Designing a nanobody against a BrnT family toxin

The target is a BrnT family toxin from Phyllobacterium, possibly one domain of it.

Target sequence: MSKFEWDEEKAKRNLRKHGVAFEILDQFEFDTAIEWIDDRYDYGEERIIATAFAGNKLYRLVYTMRGFAPRAISLREANRKEVDEYVRAKKQNMD

The binder is a 113-residue nanobody, numbered sequentially along its chain.

Starting sequence: QVQLQESGGGLVQPGGSLRLSCAASGTSLRNSLMGWYRQAPGKERELVASIFSGVGKGYAESVEGRFTISRDNVKNTLYLQMNSLKPEDTAMYYCRDIVTKSWGQGTQVTVSS

In silico complex, binder last:
Amino acid sequence: MSKFEWDEEKAKRNLRKHGVAFEILDQFEFDTAIEWIDDRYDYGEERIIATAFAGNKLYRLVYTMRGFAPRAISLREANRKEVDEYVRAKKQNMD
Amino acid sequence: QVQLQESGGGLVQPGGSLRLSCAASGTSLRNSLMGWYRQAPGKERELVASIFSGVGKGYAESVEGRFTISRDNVKNTLYLQMNSLKPEDTAMYYCRDIVTKSWGQGTQVTVSS
């Protein structure tokens, strides 16, 4: 049902660390997400950072494309700086 | 009802380029995991490119660096830019919504030396 794949042990660690279940990705609004590749470090794979809403909250997702499908790596609520960046980016795209 | 209509196929020489289009109706491509498949005569359909987002894309090794998948959310259209075409790329090409498993009707690509 979900478009995303994930490691269940990573999902459990993410829930413990951040209080966010990966299942919320079914509610993610990717059509309004802001995305970029995080290539500042050598991860051995391309990691994609997405800032997007699920429900009333803005989240920061790190994922990768494993073959043909997205695979979630980490997920947390966006911090204040990331919220501000999202708002600025949406205002600029509307201009 | 969901409809996917491919176009842009044709006959091309080796080394040439084609751009395939897939117009969608009855659904939005914005949040879809979409793919291009191909099927050569006597072979199984194979997934050659997928797109999840503007950044999230995947490619088969046989086409990586030569094919580019993209999406125009305003036109609700999926694209496959095929460069440096080889005779081995000859196939019927289909677009598909990978999650809902909807298929288009296909467009023929023939690369003839």
């Amino acid at each position: 049902m979900s478009k995303f794949e994930w490691d269940e042990e990573k999902a459990k660690r993410n829930l413990r660390k951040h209080g966010v279940a990966f299942e919320i990705l079914d509610q993610f609004e990717f059509d309004t997400a802001i995305e970029w590749i995080d290539d500042r470090y050598d991860y051995g794979e391309e990691r994609i950072i997405a800032t997007a809403f699920a429900g009333n909250k803005l989240y920061r997702l790190v994922y990768t494309m494993r073959g043909f499908a997205p695979r979630a790596i980490s997920l947390r609520e966006a911090n204040r700086k990331e919220v501000d960046e999202y708002v600025r980016a949406k205002k600029q795209n509307m201009d | 009802q969901v409809q996917l209509q491919e176009s842009g196929g044709g006959l091309v020489q080796p080394g040439g380029s084609l751009r395939l289009s897939c117009a969608a109706s009855g659904t939005s491509l914005r949040n879809s995991l979409m793919g291009w498949y191909r099927q050569a005569p006597g072979k199984e359909r194979e997934l050659v490119a997928s797109i999840f987002s503007g950044v999230g894309k995947g490619y088969a090794e046989s086409v990586e660096g030569r094919f580019t998948i993209s999406r125009d959310n305003v036109k609700n259209t999926l694209y496959l830019q095929m460069n440096s075409l080889k005779p081995e790329d000859t196939a019927m090409y289909y677009c598909r919504d990978i999650v809902t498993k909807s298929w288009g009707q296909g467009t023929q690509v023939t690369v003839s030396s």

The site spans target strand residues E35–I37, I48, Y63, M65, A69 and P70, and loop residues M1–K3, F28–A33, G67 and F68. All structures and binding effects here are computed, not measured.

Each candidate is compared with the baseline, the best design so far. Changes are always in the binder, and target residues are labelled as such.

1. Q: CDR1's L33 rests on target P70, and CDR2's V55 on target E35, I37 and I48. How does L33→A/V55→F fare? A: It is far inferior by the score, with no reliable pose. Alanine may leave a gap, or phenylalanine may crowd the strands.

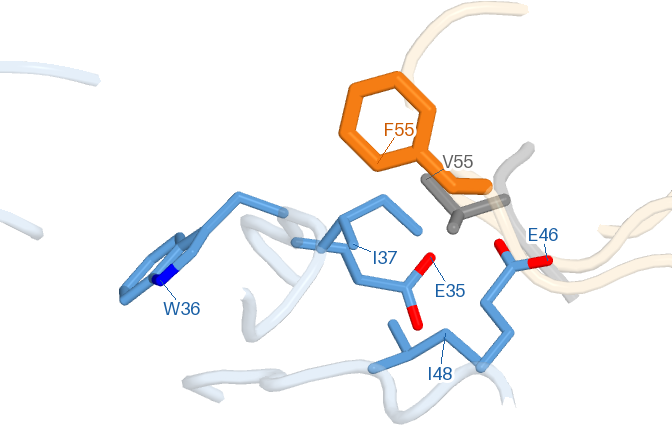
V55→F near target E35, I37 and I48, with the old side chain gray, the new orange and the target blue. Dashes in these pictures mark polar contacts in a single prediction; the discussion ignores those that don't recur across predictions.

2. Q: G54 in CDR2 grazes target E35, while I98 in CDR3 has no lasting contact. What about G54→K/I98→L? A: The calculation favors it, and it becomes the baseline. Lysine could complement the acidic surface nearby, but the contacts are essentially unchanged and do not explain the gain.

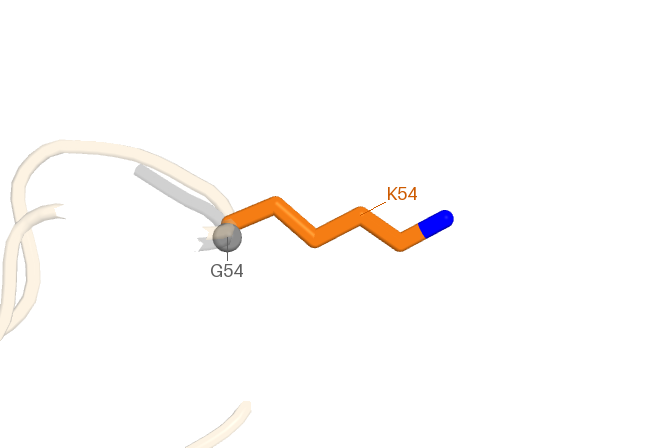
G54→K, with no target residue near enough to draw.

3. Q: L33 meets target P70, and CDR2's S53 hydrogen-bonds to target E35 and Y63. What follows from L33→F/S53→R? A: The calculation strongly disfavors it and finds no convincing complex. Either larger side chain may lack room.

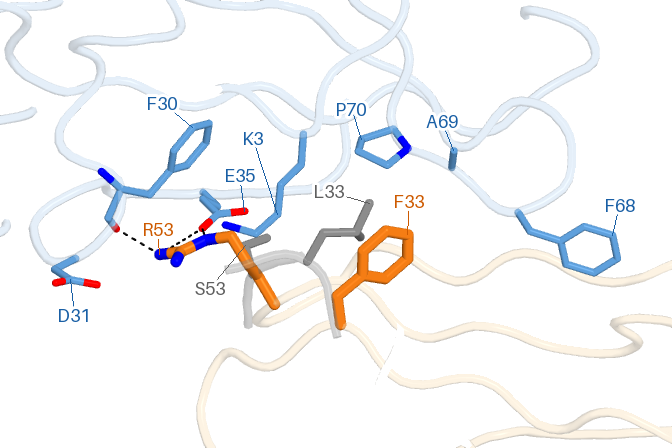
L33→F and S53→R near target E35, F68 and P70.

4. Q: V55 lies against target E35 and I48, and CDR2's Y59 skims target G67 and F68. How does V55→G/Y59→H compare? A: By the score it is much inferior, and its placement is uncertain. Removing valine's nonpolar contact is a plausible cause, though histidine may contribute.

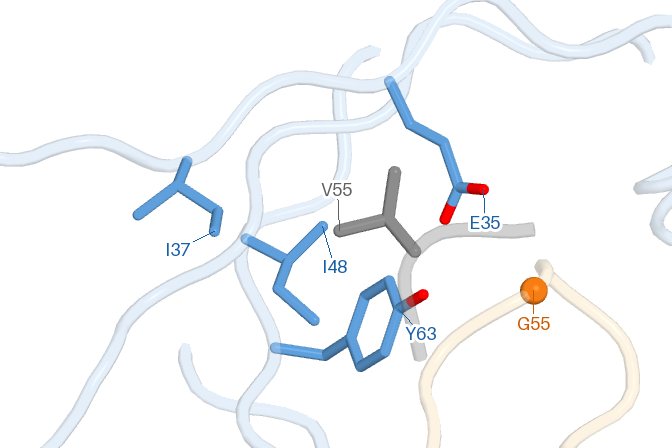
V55→G overlaid on the baseline pose, near target E35, I37 and I48.

5. Q: S53 bonds to target E35 and Y63, CDR2's G58 brushes target M65, G67 and F68, and CDR3's K101 has no stable contact. What does S53→G/G58→A/K101→G do? A: It is superior by the score and becomes the baseline. Serine's bonds go, but A58 meets target F68, L33 reaches target A69, and K54 bonds to the target F30 backbone. N31 trades bonds to target K3 and the target D31 backbone for one to that aspartate's side chain. Glycine may let CDR2 settle differently, though no change is tested alone.

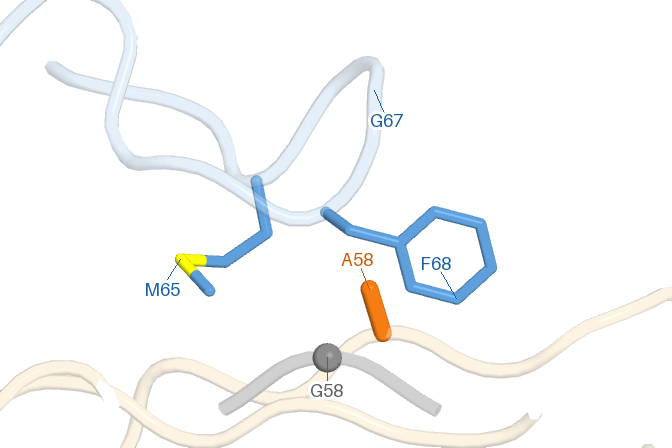
G58→A near target M65, G67 and F68.

6. Q: In CDR2, G56 grazes target I48, Y63 and M65, K57 grazes target M65, and A58 contacts target F68. What of G56→R/K57→N/A58→W? A: The calculation disfavors it. Yet R56 forms a salt bridge with target E46 and lies against target I48 and M65, while W58 covers target G67 and F68. N57 loses touch. The added bulk may strain the loop, outweighing the new contacts.

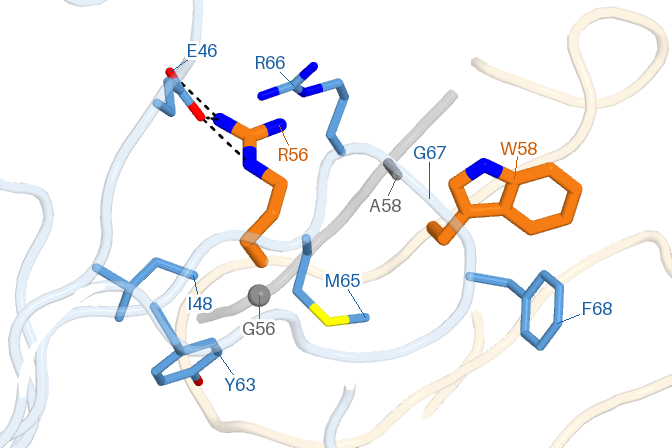
G56→R and A58→W near target E46, I48, M65 and F68.

7. Q: CDR1's N31 hydrogen-bonds to target F30 and D31, and G53 lightly touches target E35. Where does N31→D/G53→Y land? A: It is inferior by the score. Y53 reaches target F30, but the new aspartate sits near target D31, and K54 loses its bonds to target F30, D31 and E35. Charge repulsion and loop displacement are both plausible.

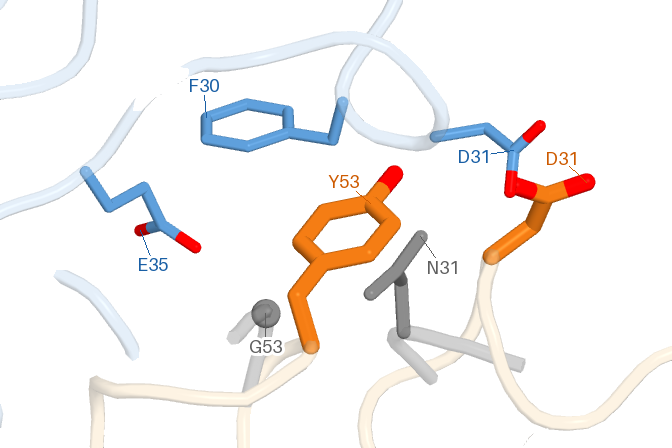
N31→D and G53→Y near target F30, D31 and E35.

8. Q: In CDR2, S50 touches target F68 and bonds to its backbone, while F52 sits among target F4, F30, Y63, M65 and P70. What happens with S50→N/F52→L? A: The score is about level, so the baseline stays. Both replacements keep those contacts, suggesting that 50 accepts another neutral hydrogen-bonding group and 52 needs no aromatic ring.

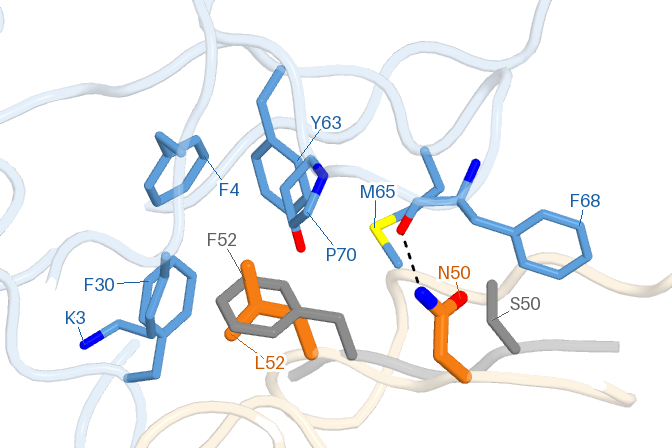
S50→N and F52→L near target F30, Y63, M65 and F68.

9. Q: K54 bonds to the backbone of target F30 and D31 and, through its own backbone, to target E35. CDR3's V99 grazes target K3. How does K54→R/V99→T do? A: It is disfavored by the calculation. T99 rests on target K3, but R54 keeps only the bond to target E35. Lysine's compact ammonium tip may fit those backbone carbonyls better than arginine's flat group.

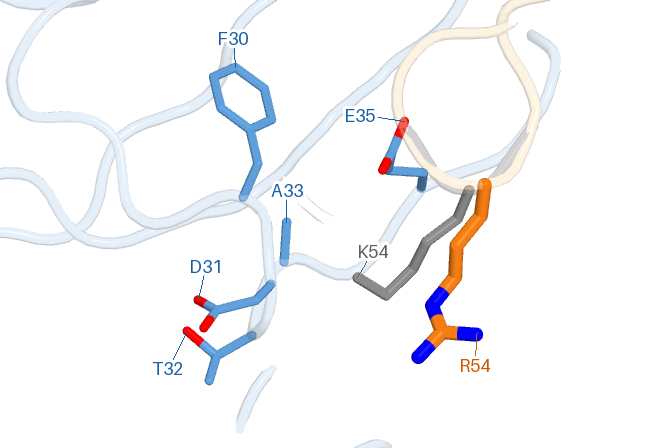
K54→R near target F30, D31 and E35.

10. Q: N31 bonds to target F30 and D31, and S50 to the target F68 backbone. What results from N31→D/S50→D? A: The candidate is far inferior by the score, without a dependable pose. One aspartate may repel target D31, while the other probably cannot replace serine as a hydrogen-bond donor.

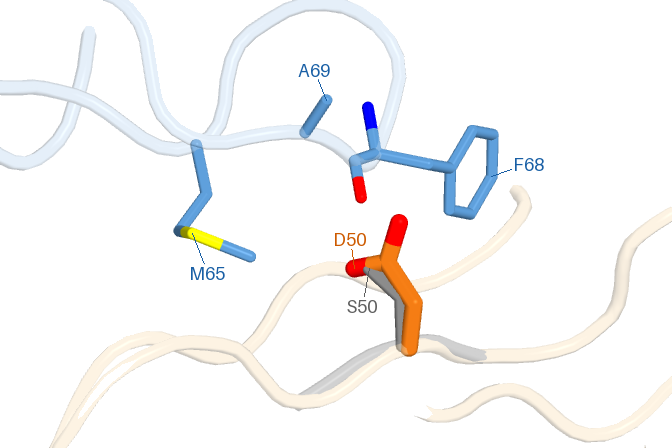
S50→D overlaid on the baseline pose, near target M65, F68 and A69.

11. Q: F52 occupies the patch around target F30 and M65, G56 skims target I48, Y63 and M65, and L98 has no persistent contact. What about F52→Q/G56→A/L98→K? A: It is heavily disfavored by the calculation, with no clear docking position. Polar glutamine likely suits this oily patch poorly, and alanine may disturb a loop shape that glycine permits.

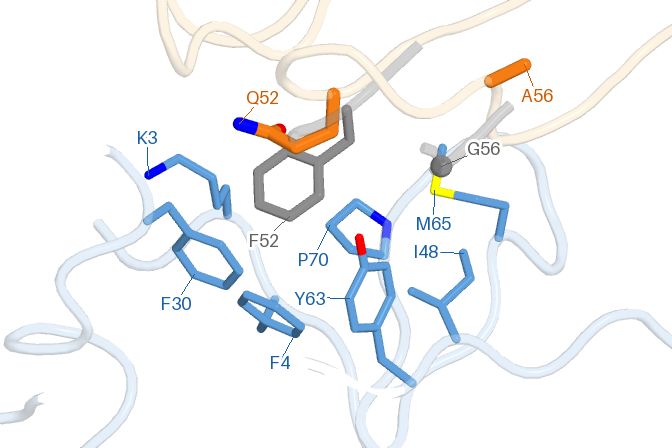
F52→Q and G56→A overlaid on the baseline pose, near target F30, Y63 and M65.

12. Q: N31 bonds to target F30 and D31, and G56 lies just beside target I48, Y63 and M65. How does N31→K/G56→Y fare? A: The score marks it as far inferior, and no credible complex emerges. Although lysine complements target D31 in charge, it may break asparagine's bonds, or tyrosine may distort CDR2.

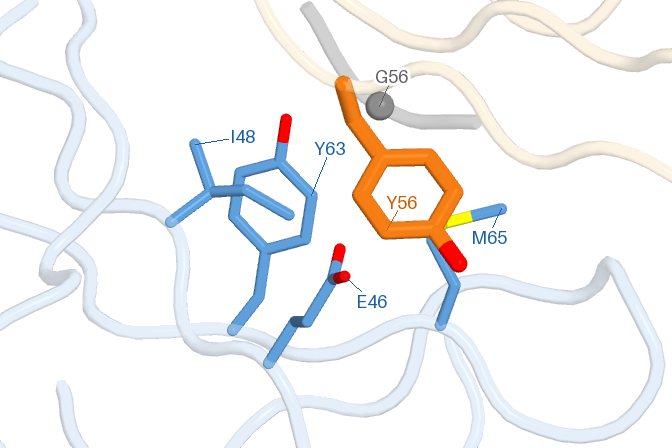
G56→Y near target E46, I48, Y63 and M65.

13. Q: L98 has no steady partner, and V99 brushes target K3. What does L98→K/V99→F bring? A: The calculation disfavors it. K98 grazes target F68 and F99 leans on target K3, but N31 loses its bond to the target F30 backbone. The altered CDR3 may nudge CDR1 aside.

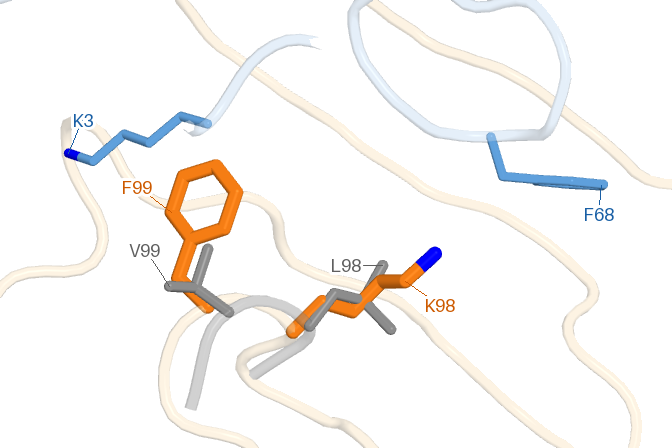
L98→K and V99→F near target K3 and F68.

14. Q: CDR1's R30 rests on target D31, S50 bonds to target F68, and G56 grazes target I48, Y63 and M65. What of R30→N/S50→V/G56→D? A: It is much inferior by the score, leaving the pose unresolved. Possible causes are the lost positive charge near target D31, the missing hydroxyl at 50, and an acid beside nonpolar residues.

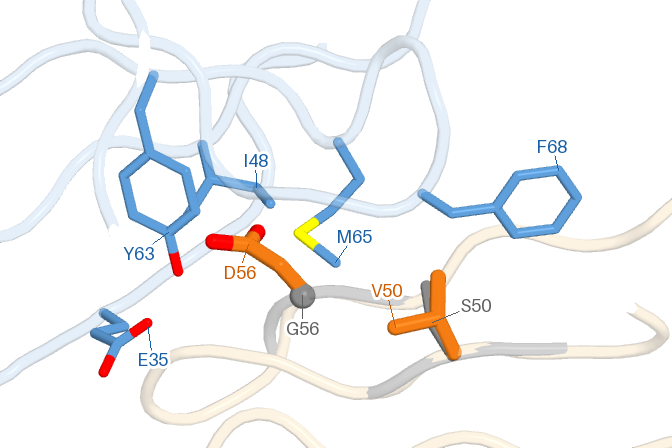
S50→V and G56→D overlaid on the baseline pose, near target I48, M65 and F68.

15. Q: S50 bonds to the target F68 backbone, and G53 skims target E35. How does S50→D/G53→P compare? A: The calculation disfavors it sharply and yields no trustworthy pose. Aspartate again probably removes a donor, and proline may force an unsuitable bend in CDR2.

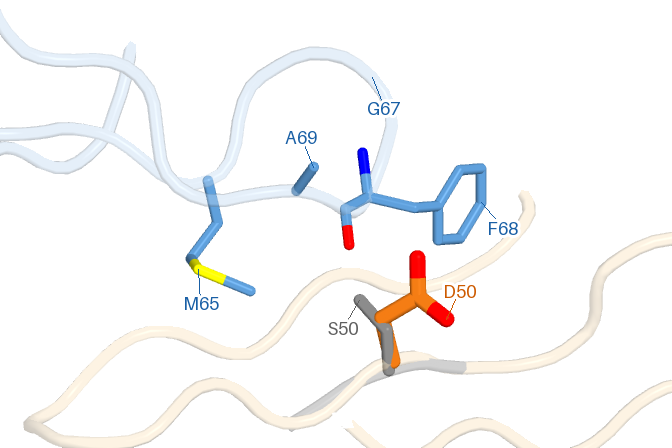
S50→D overlaid on the baseline pose, near target M65, F68 and A69.

16. Q: F52 contacts target F4, F30, Y63, M65 and P70, while K57 grazes target M65. What comes of F52→I/K57→R? A: It is superior by the score and becomes the baseline. I52 keeps only target F30, M65 and P70, and R57 still just grazes target M65. N31 regains bonds to target K3 and the target D31 backbone, losing the side-chain one, and reaches target E29. Smaller isoleucine may let CDR1 seat better, though arginine could contribute.

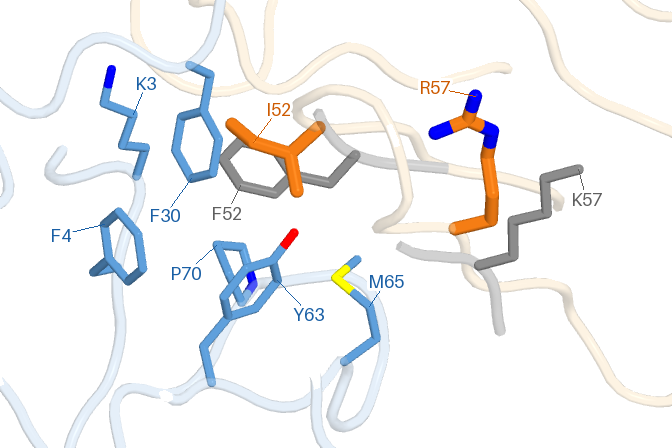
F52→I and K57→R near target F30, M65 and P70.

Candidate 16 is the best overall, far superior to the start by the score, with a confidently predicted interface. It carries F52→I/S53→G/G54→K/K57→R/G58→A/I98→L/K101→G.

Final sequence: QVQLQESGGGLVQPGGSLRLSCAASGTSLRNSLMGWYRQAPGKERELVASIIGKVGRAYAESVEGRFTISRDNVKNTLYLQMNSLKPEDTAMYYCRDLVTGSWGQGTQVTVSS

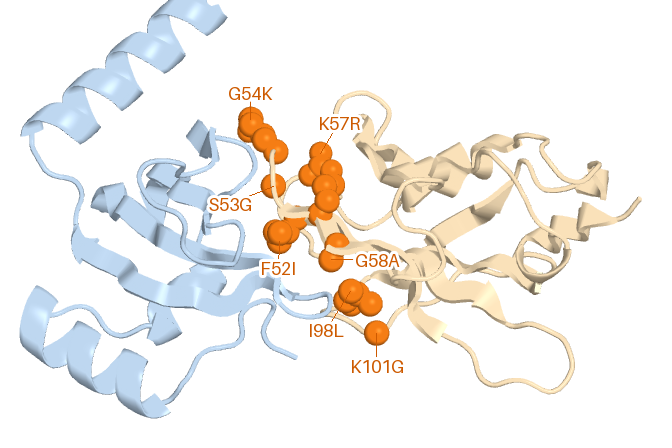
The final complex, with the target pale blue, the binder pale orange and changed side chains as orange spheres.

What does this target want? The predictions favor a CDR2-led interface with moderate nonpolar side chains: I52 on target F30, M65 and P70, V55 on target E35, I37 and I48, and A58 on target M65 and F68. L33 covers target A69 and P70, and framework L47 also meets target F68.

Around these, they favor a neutral donor at 50 for the target F68 backbone, and N31 and K54 for the backbone around target F30 and D31. Target D31 also takes a salt bridge from R30 and a hydrogen bond from framework N73, while V99 rests on target M1 and K3.

Because changes came in groups, the cautions are tentative. The predictions favor keeping glycine at 53 and 56, and avoiding charge at 31, aspartate or valine at 50, a polar residue at 52, and large size changes at 33 or 55.